# Shaping a minibinder against a C40 family peptidase

How does a small protein hold on to a surface where aromatic rings, charged side chains and exposed backbone lie side by side? Nonpolar groups must fit closely, while every polar group that gives up water needs a new partner. That was the problem posed by a C40 family peptidase from a Saprospiraceae bacterium, and the candidate was a 79-residue minibinder.

Target sequence: MSHQLSLNSAAIRSEPSHRSEMVNQLLFGESFTVLEESGSWSKIRSNHDAYTGWMETTIVQSSPQESYIQDRILTTTFYSDRLNTLLSPGSFIDKNDPESLSCHFPNSEITISEALNLISKNFLNVPYLWGGRTVFGVDCSGLSQLFLRFCGLHIMRDASEQSDMGFTIPFEELKLGDLLFFHNDKYKIVHVAIVFSATQLIHASGKVHLANFDQKGIYIHSNSYTHNFAFAKRLLNTI

Starting binder: MKYGIAIKNGEPYFYERKKWEKSADKLILLLNVLRSLEKDSKEWKKVLKEAKKAYKKLIKEGPEPEDDEYLTKELKKFL

In silico complex, binder last:
Amino acid sequence: MSHQLSLNSAAIRSEPSHRSEMVNQLLFGESFTVLEESGSWSKIRSNHDAYTGWMETTIVQSSPQESYIQDRILTTTFYSDRLNTLLSPGSFIDKNDPESLSCHFPNSEITISEALNLISKNFLNVPYLWGGRTVFGVDCSGLSQLFLRFCGLHIMRDASEQSDMGFTIPFEELKLGDLLFFHNDKYKIVHVAIVFSATQLIHASGKVHLANFDQKGIYIHSNSYTHNFAFAKRLLNTI
Amino acid sequence: MKYGIAIKNGEPYFYERKKWEKSADKLILLLNVLRSLEKDSKEWKKVLKEAKKAYKKLIKEGPEPEDDEYLTKELKKFL
Repeated sequence: MSHQLSLNSAAIRSEPSHRSEMVNQLLFGESFTVLEESGSWSKIRSNHDAYTGWMETTIVQSSPQESYIQDRILTTTFYSDRLNTLLSPGSFIDKNDPESLSCHFPNSEITISEALNLISKNFLNVPYLWGGRTVFGVDCSGLSQLFLRFCGLHIMRDASEQSDMGFTIPFEELKLGDLLFFHNDKYKIVHVAIVFSATQLIHASGKVHLANFDQKGIYIHSNSYTHNFAFAKRLLNTI
Repeated sequence: MKYGIAIKNGEPYFYERKKWEKSADKLILLLNVLRSLEKDSKEWKKVLKEAKKAYKKLIKEGPEPEDDEYLTKELKKFL
């Protein structure tokens, strides 16, 4: 049985405990399946990216059975009178909900440039939050997930998993919307950013912002690199 | 088993990576590290050895001809 989140967001934790790491967030209208229960916690699987983690059972109980297709995406922060709460961009709205007619929702075929505009318009200066996917905090791969959702594609949750998707692109062939991946001292993927222009990317590091990059990585000044470039991936079909 | 999962129009579908693609990504990463290191330094030599190892593994796994040609050309810049 798939549930559909009825709150504006829900924390997903690594362990069945409030003291454990928040590793993800679900947004309003995202669906999930319960895998097991442990006390007041439910282990769930997020349907859009197969991510697993622990959600409070009371939130599961307040989340009804999935009742609408996740094909209508909120493109701005929206106060829902019906729900008496703010909804974050990327939430799934029922196309038959009267409130959805009063919002600007992209169909599943918006352009890469339009999706980049949505990301910059909604998320610039949003603080970095480990596990976050809302306008009150995002992490690097949460931001890329939302970007690709606006483009009509769901990708994996973590940067290392996202780096396994799509087609590898030589640096000299980069285009808008390509994902850039960055590695640590052990040559493991730990960060992701989105190509925003020929010389800048957008990413969450401290906050969501535009940063300069080249083939070596993200830099503040000449020879002052904050992230080491690994490789680039293209996940979007260009017909 | 490593699968990419995507959802389009409310339906999941799987993107399965071929072994060589992951090896190619590793090689590309190591080549980018080499570009940042001083030629013939201790670390440069160590990373070049790892890049050659990654290249041999890649070739055994059967990359697409276009990717093979590109990566061979890029590795040769350091030989």

All the structures and binding changes we will follow came from computation, not experiment. Every mutation was in the binder, and each variant was compared with its parent, the best design up to that point.

## The second helix and the target's tyrosine

We began with E43L, which was predicted to destabilize the complex. In the binder's second helix, E43 had hydrogen-bonded to target Y187. Leucine, unable to form that bond, only grazed the tyrosine, and binder L30 lost contact with it too. A polar partner seemed useful here.

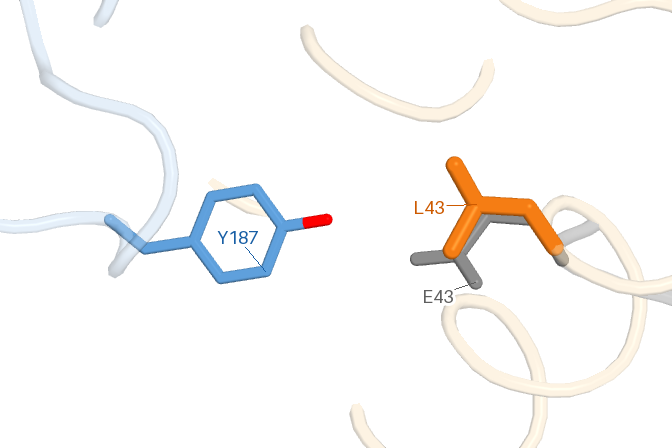
E43L beside target Y187, with the old side chain in gray, the new one in orange and target residues in blue. Only one of the repeated predictions is pictured each time, with dashes for its possible hydrogen bonds; the text follows the consensus of the predictions, so the two can differ.

With I7V, I28T, L30I and E43Q together, predicted affinity decreased sharply. In the parent, I7 on the first strand had rested against target H48 and H154, I28 and L30 on the first helix against target T168 and Y187, and E43 had bonded to Y187. The variant could not be placed reliably, so no single mutation could be blamed.

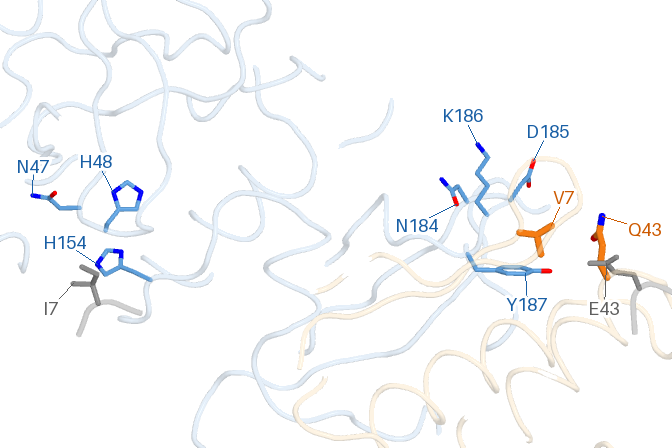
I7V and E43Q laid onto the parent's pose, near target H48, H154 and Y187.

## The middle of the first helix

The pair L29P and R35L was predicted to destabilize the complex severely. Binder L29 had nestled against target H183, Y187 and A230, whereas R35 only brushed target Q215 and K216. No dependable binding mode emerged. Proline, lacking a backbone NH, may well have disrupted the helix.

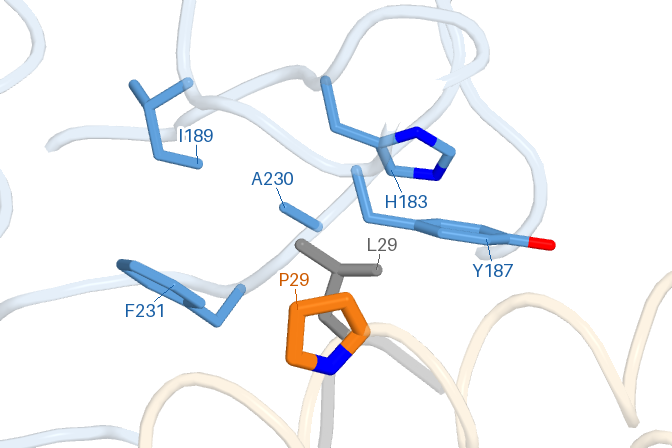
L29P among target H183, Y187 and A230.

Combining G4L, A6Q, D25I and L29V brought a large decrease in predicted affinity and left the binder's position uncertain. G4 and A6, on the first strand, had offered little contact. But D25 had hydrogen-bonded to target T168, leaned on F231 and formed a salt bridge with K233. Isoleucine could supply neither polar interaction, and valine shortened the reach of position 29, so either might have contributed.

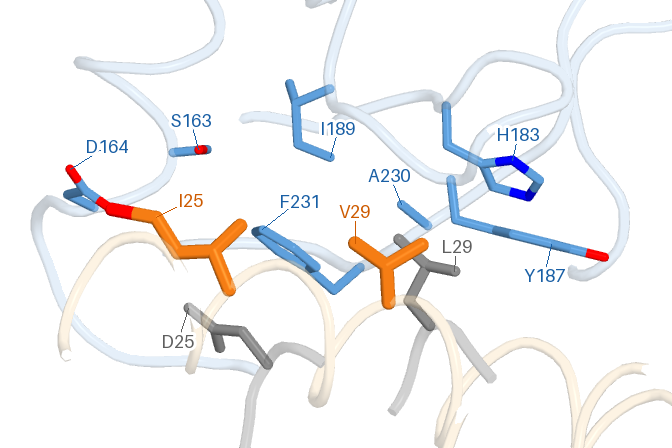
L29V and D25I near target D164, H183, Y187 and F231.

Next came I7H, L29F, L30V and S36E, a set predicted to destabilize the complex greatly. The first three replaced aliphatic side chains that had been touching the target, while S36 had only skimmed target K216. Phenylalanine may have crowded target H183 and Y187, but without a trustworthy structure that remained a guess.

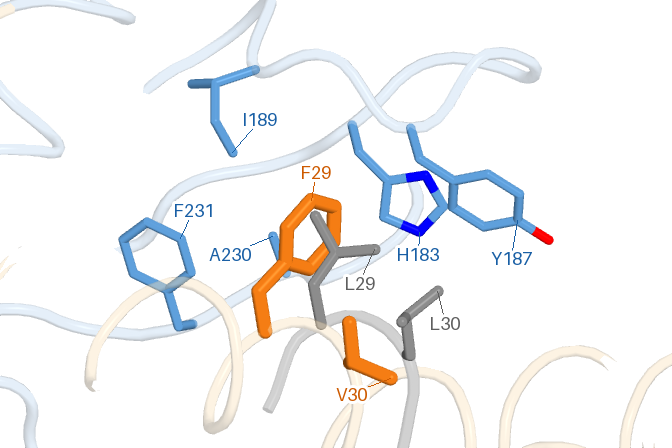
L29F and L30V beside target H183, Y187 and A230.

Predicted affinity also decreased steeply for G4N, I7L, Y13W and L29R, again with no reliable model of the complex. Binder G4 and Y13 had been peripheral, and leucine resembled the original I7. Arginine at 29, bringing charge where leucine had met the target's rings, was a plausible but unproven cause.

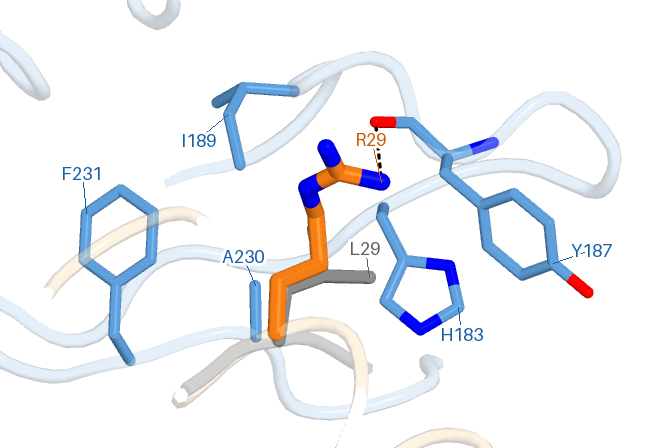
L29R facing target H183, Y187 and A230.

D25N with I28N was predicted to destabilize the complex. Binder N25 hydrogen-bonded to target D164, K233 and the S163 backbone, but lacked the salt bridge and the bond to T168. N28 lay against target F231 instead of T168. As the binder shifted, its N32 traded the backbone of target A230 for those of Q215 and F229. The new hydrogen bonds apparently did not repay the losses.

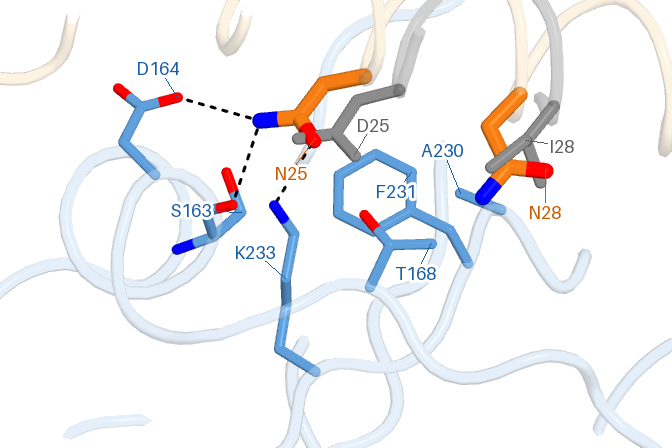
D25N and I28N near target S163, D164, T168, F231 and K233.

L29Y alone caused a large decrease in predicted affinity, and no credible arrangement replaced leucine's fit against target H183, Y187 and A230. This time the position was isolated, suggesting that the space could not accommodate a broad, rigid ring with a hydroxyl.

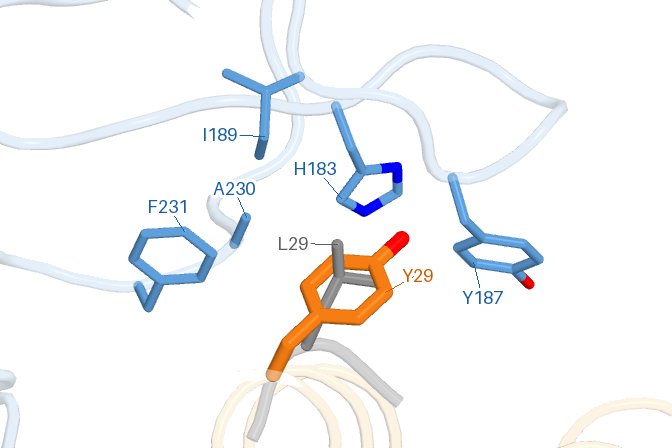
L29Y among target H183, Y187 and A230.

I7S with L29M was predicted to stabilize the complex, and this variant became the parent. Binder S7 gave up isoleucine's contacts with target H48 and H154, while M29 kept leucine's partners, H183, Y187 and A230. Unbranched, flexible methionine may have fitted better between the rings, although the contacts did not reveal which mutation helped.

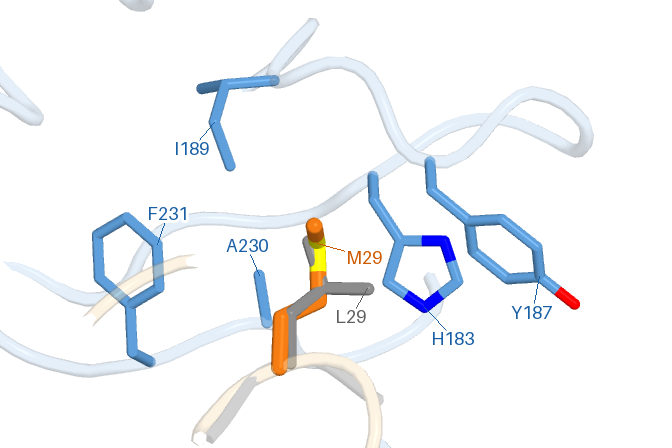
L29M against target H183, Y187 and A230.

## The charged start of the first helix

D25M was predicted to destabilize the complex strongly. Methionine could replace neither aspartate's hydrogen bond to target T168 nor its salt bridge to K233, and the binder found no convincing placement. Despite the neighboring ring of target F231, this spot appeared to need polar chemistry.

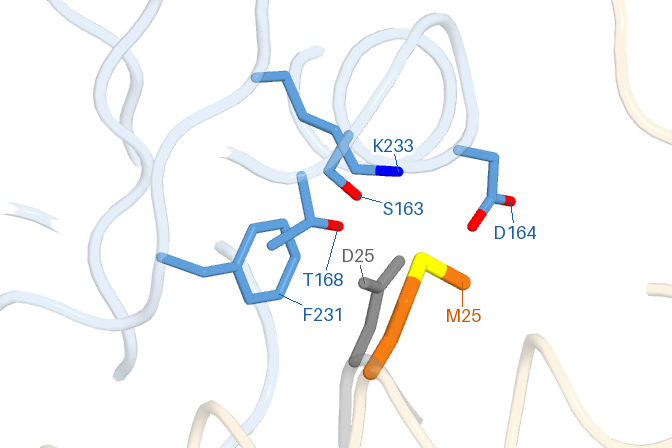
D25M near target T168, F231 and K233.

K22R and D25E preserved both charges, yet predicted affinity decreased sharply. Binder R22, like the lysine in this parent, scarcely reached target D164. E25 kept the salt bridge to target K233 but lost the T168 bond and came near the negative D164, while binder V33 lost touch with target H183. Glutamate's extra carbon may have carried the charge too far.

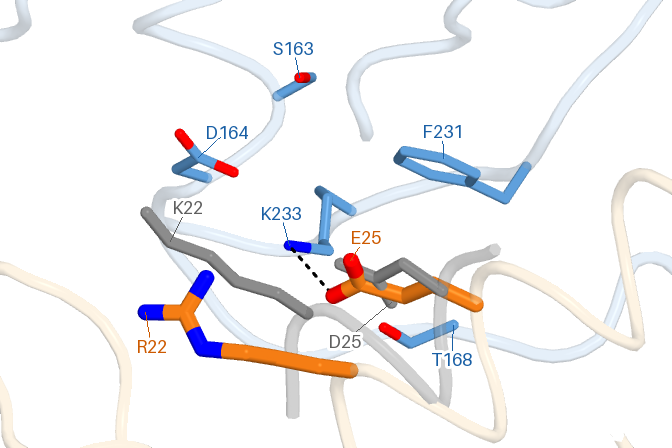
D25E and K22R near target D164, T168 and K233.

## The far end of the first helix and its neighbors

S36R increased predicted affinity and was carried forward. Serine had simply rested against target K216. Arginine lay along K216 and N228 and hydrogen-bonded to H183 and the backbones of K216 and F229, all on the target. Its length and hydrogen-bond donors probably let it reach acceptors that serine could not. Elsewhere, binder N32 gained a bond to target Q215 and binder Y70 met target P170, although L30 left target Y187.

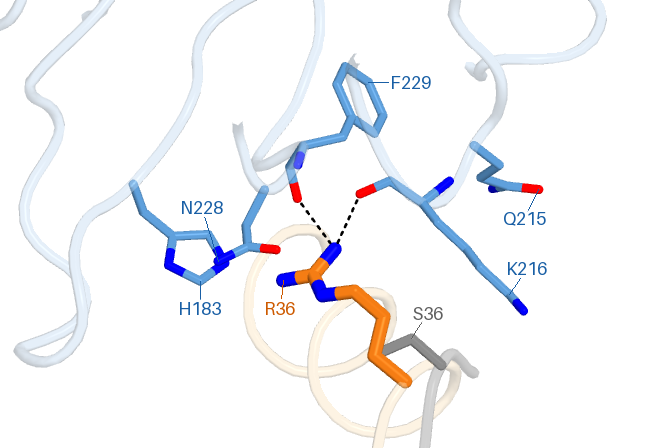
S36R beside target H183, K216, N228 and F229.

A large decrease in predicted affinity followed E21N and E43V. Binder position 21 lost only a faint contact with target F167, but valine at 43 gave up the hydrogen bond to target Y187. The binder also moved, breaking the bonds from its N32 to target Q215 and from its R36 to the target K216 backbone. This echoed E43L, though E21N may have shared responsibility.

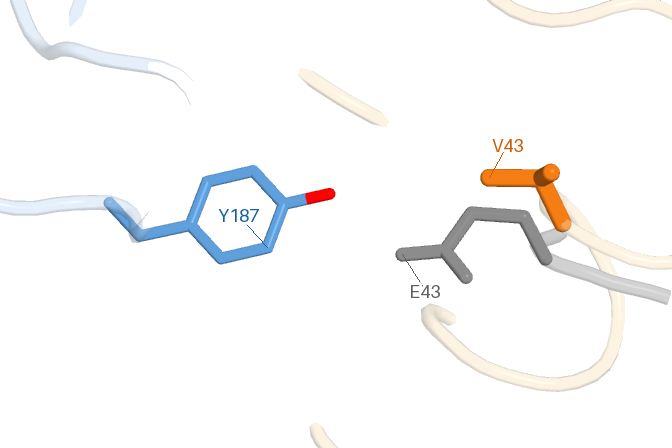
E43V beside target Y187.

On its own, N32I was predicted to destabilize the complex severely. The binder's asparagine had lain against target F229 while hydrogen-bonding to Q215 and the A230 backbone. With isoleucine, the binding mode became uncertain, probably because a branched hydrocarbon could not satisfy those polar groups.

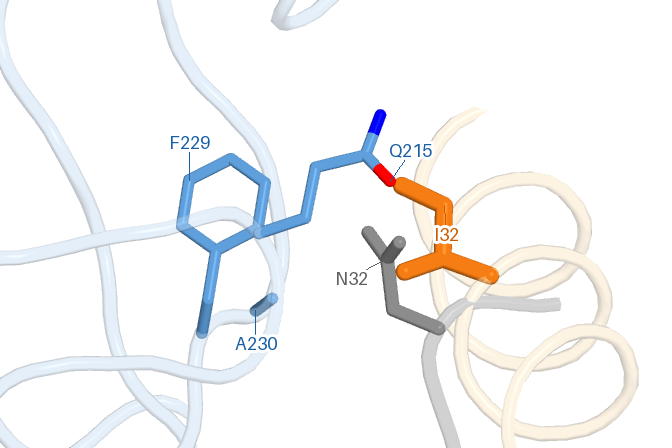
N32I near target Q215, F229 and A230.

## The acidic patch and the binder's loops

For N9Q with D25S, predicted affinity decreased greatly. Binder position 9, in a loop, merely exchanged a glancing contact with target E109 for others with I69 and Q70. S25 hydrogen-bonded to target T168 and K233 but offered no salt bridge, and in the shifted complex binder N32 lost target Q215. Polarity without charge seemed insufficient at 25.

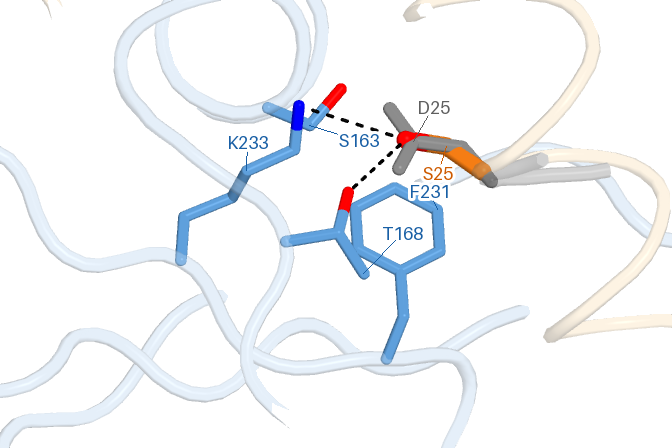
D25S near target T168, F231 and K233.

Together, I5L, R17F, I28N and V47A were predicted to destabilize the complex strongly. Binder R17, in a loop, had formed a salt bridge with target D164 and bonded to its backbone; phenylalanine merely leaned on that residue. L5 loosened isoleucine's hold on target L153 and M165, A47 nearly withdrew from target Y187, and position 28 stayed marginal. The binder shifted, its L30 regaining Y187 while its E43 lost it. Any of these losses could have mattered.

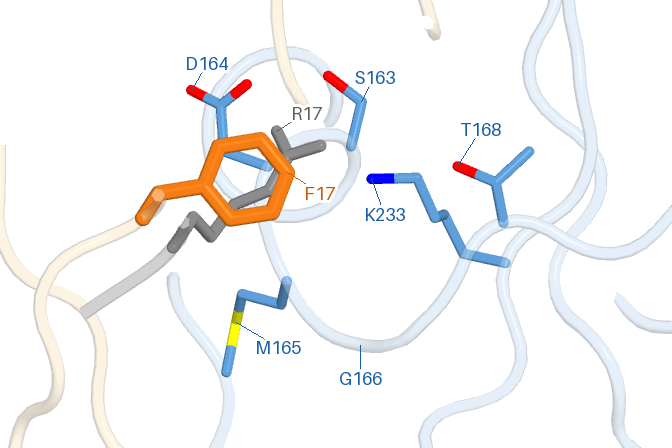
R17F near target D164 and K233.

## The second strand and the first helix

E11V, Y13F, F14I and V33A increased predicted affinity, giving a new parent. On the binder's second strand, positions 11 and 14 still made no lasting target contact, but F13 now met target I239. A33 kept valine's contact with target Y187 while releasing H183, and binder L30 returned to Y187. The smaller alanine may have let the helix settle, though no mutation could be credited individually.

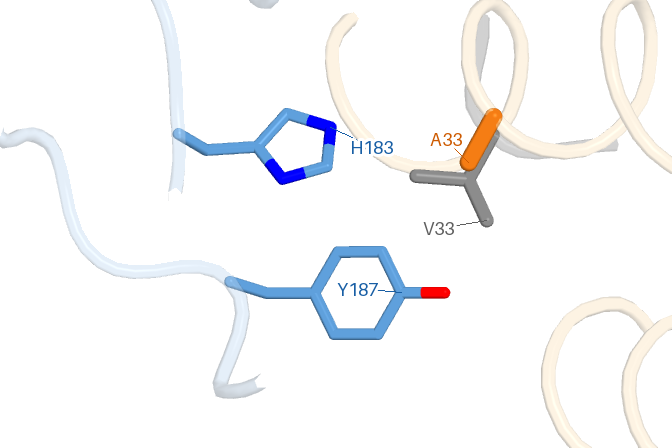
V33A beside target H183 and Y187.

F13L with R36Q was predicted to destabilize the complex. Binder L13 touched target F167 instead of I239. Q36 still rested against target K216 but made none of arginine's hydrogen bonds, and as the binder moved, its N32 lost target Q215. Glutamine was probably too short to sustain that network, although F13L may also have contributed.

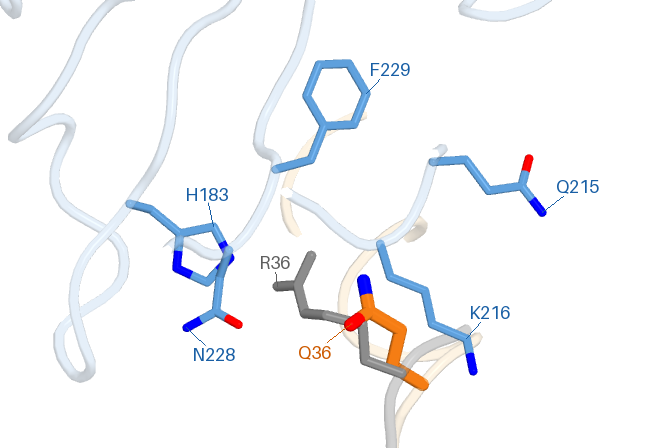
R36Q near target H183, K216, N228 and F229.

## What this surface asks of a binder

The best design overall carried I7S, E11V, Y13F, F14I, L29M, V33A and S36R. Its predicted affinity was far higher than the starting binder's, and its interface was modelled with confidence.

Final binder: MKYGIASKNGVPFIYERKKWEKSADKLIMLLNALRRLEKDSKEWKKVLKEAKKAYKKLIKEGPEPEDDEYLTKELKKFL

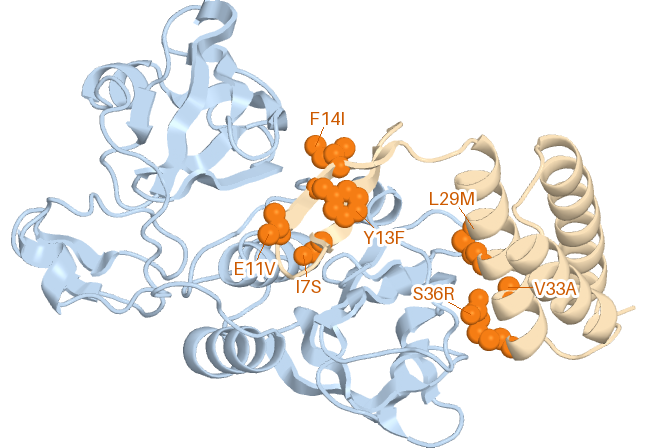
The final complex, with the target in pale blue, the binder in pale orange and the side chains that differ from the start as orange spheres.

The predictions favored an interface built on the binder's first helix. Position 29 suited a flexible aliphatic side chain, methionine or leucine, against target H183, Y187 and A230. Around it, they favored aspartate at 25 for target T168 and K233, asparagine at 32 for target Q215 and the A230 backbone, and arginine at 36 for target H183 and nearby backbone. Glutamate at 43 supplied a polar partner for target Y187.

Less directly tested support came from binder R17 and K22 pairing with target D164, from L30, A33 and V47 around target Y187, and from F13 against target I239. Binder S7 also made a backbone hydrogen bond with target L235.

The predictions argued against hydrocarbon replacements at 25, 32 and 43, and against tyrosine at 29. Variants with several mutations further cautioned against other rings, proline or charge at 29, neutralizing or lengthening D25, and shortening R36.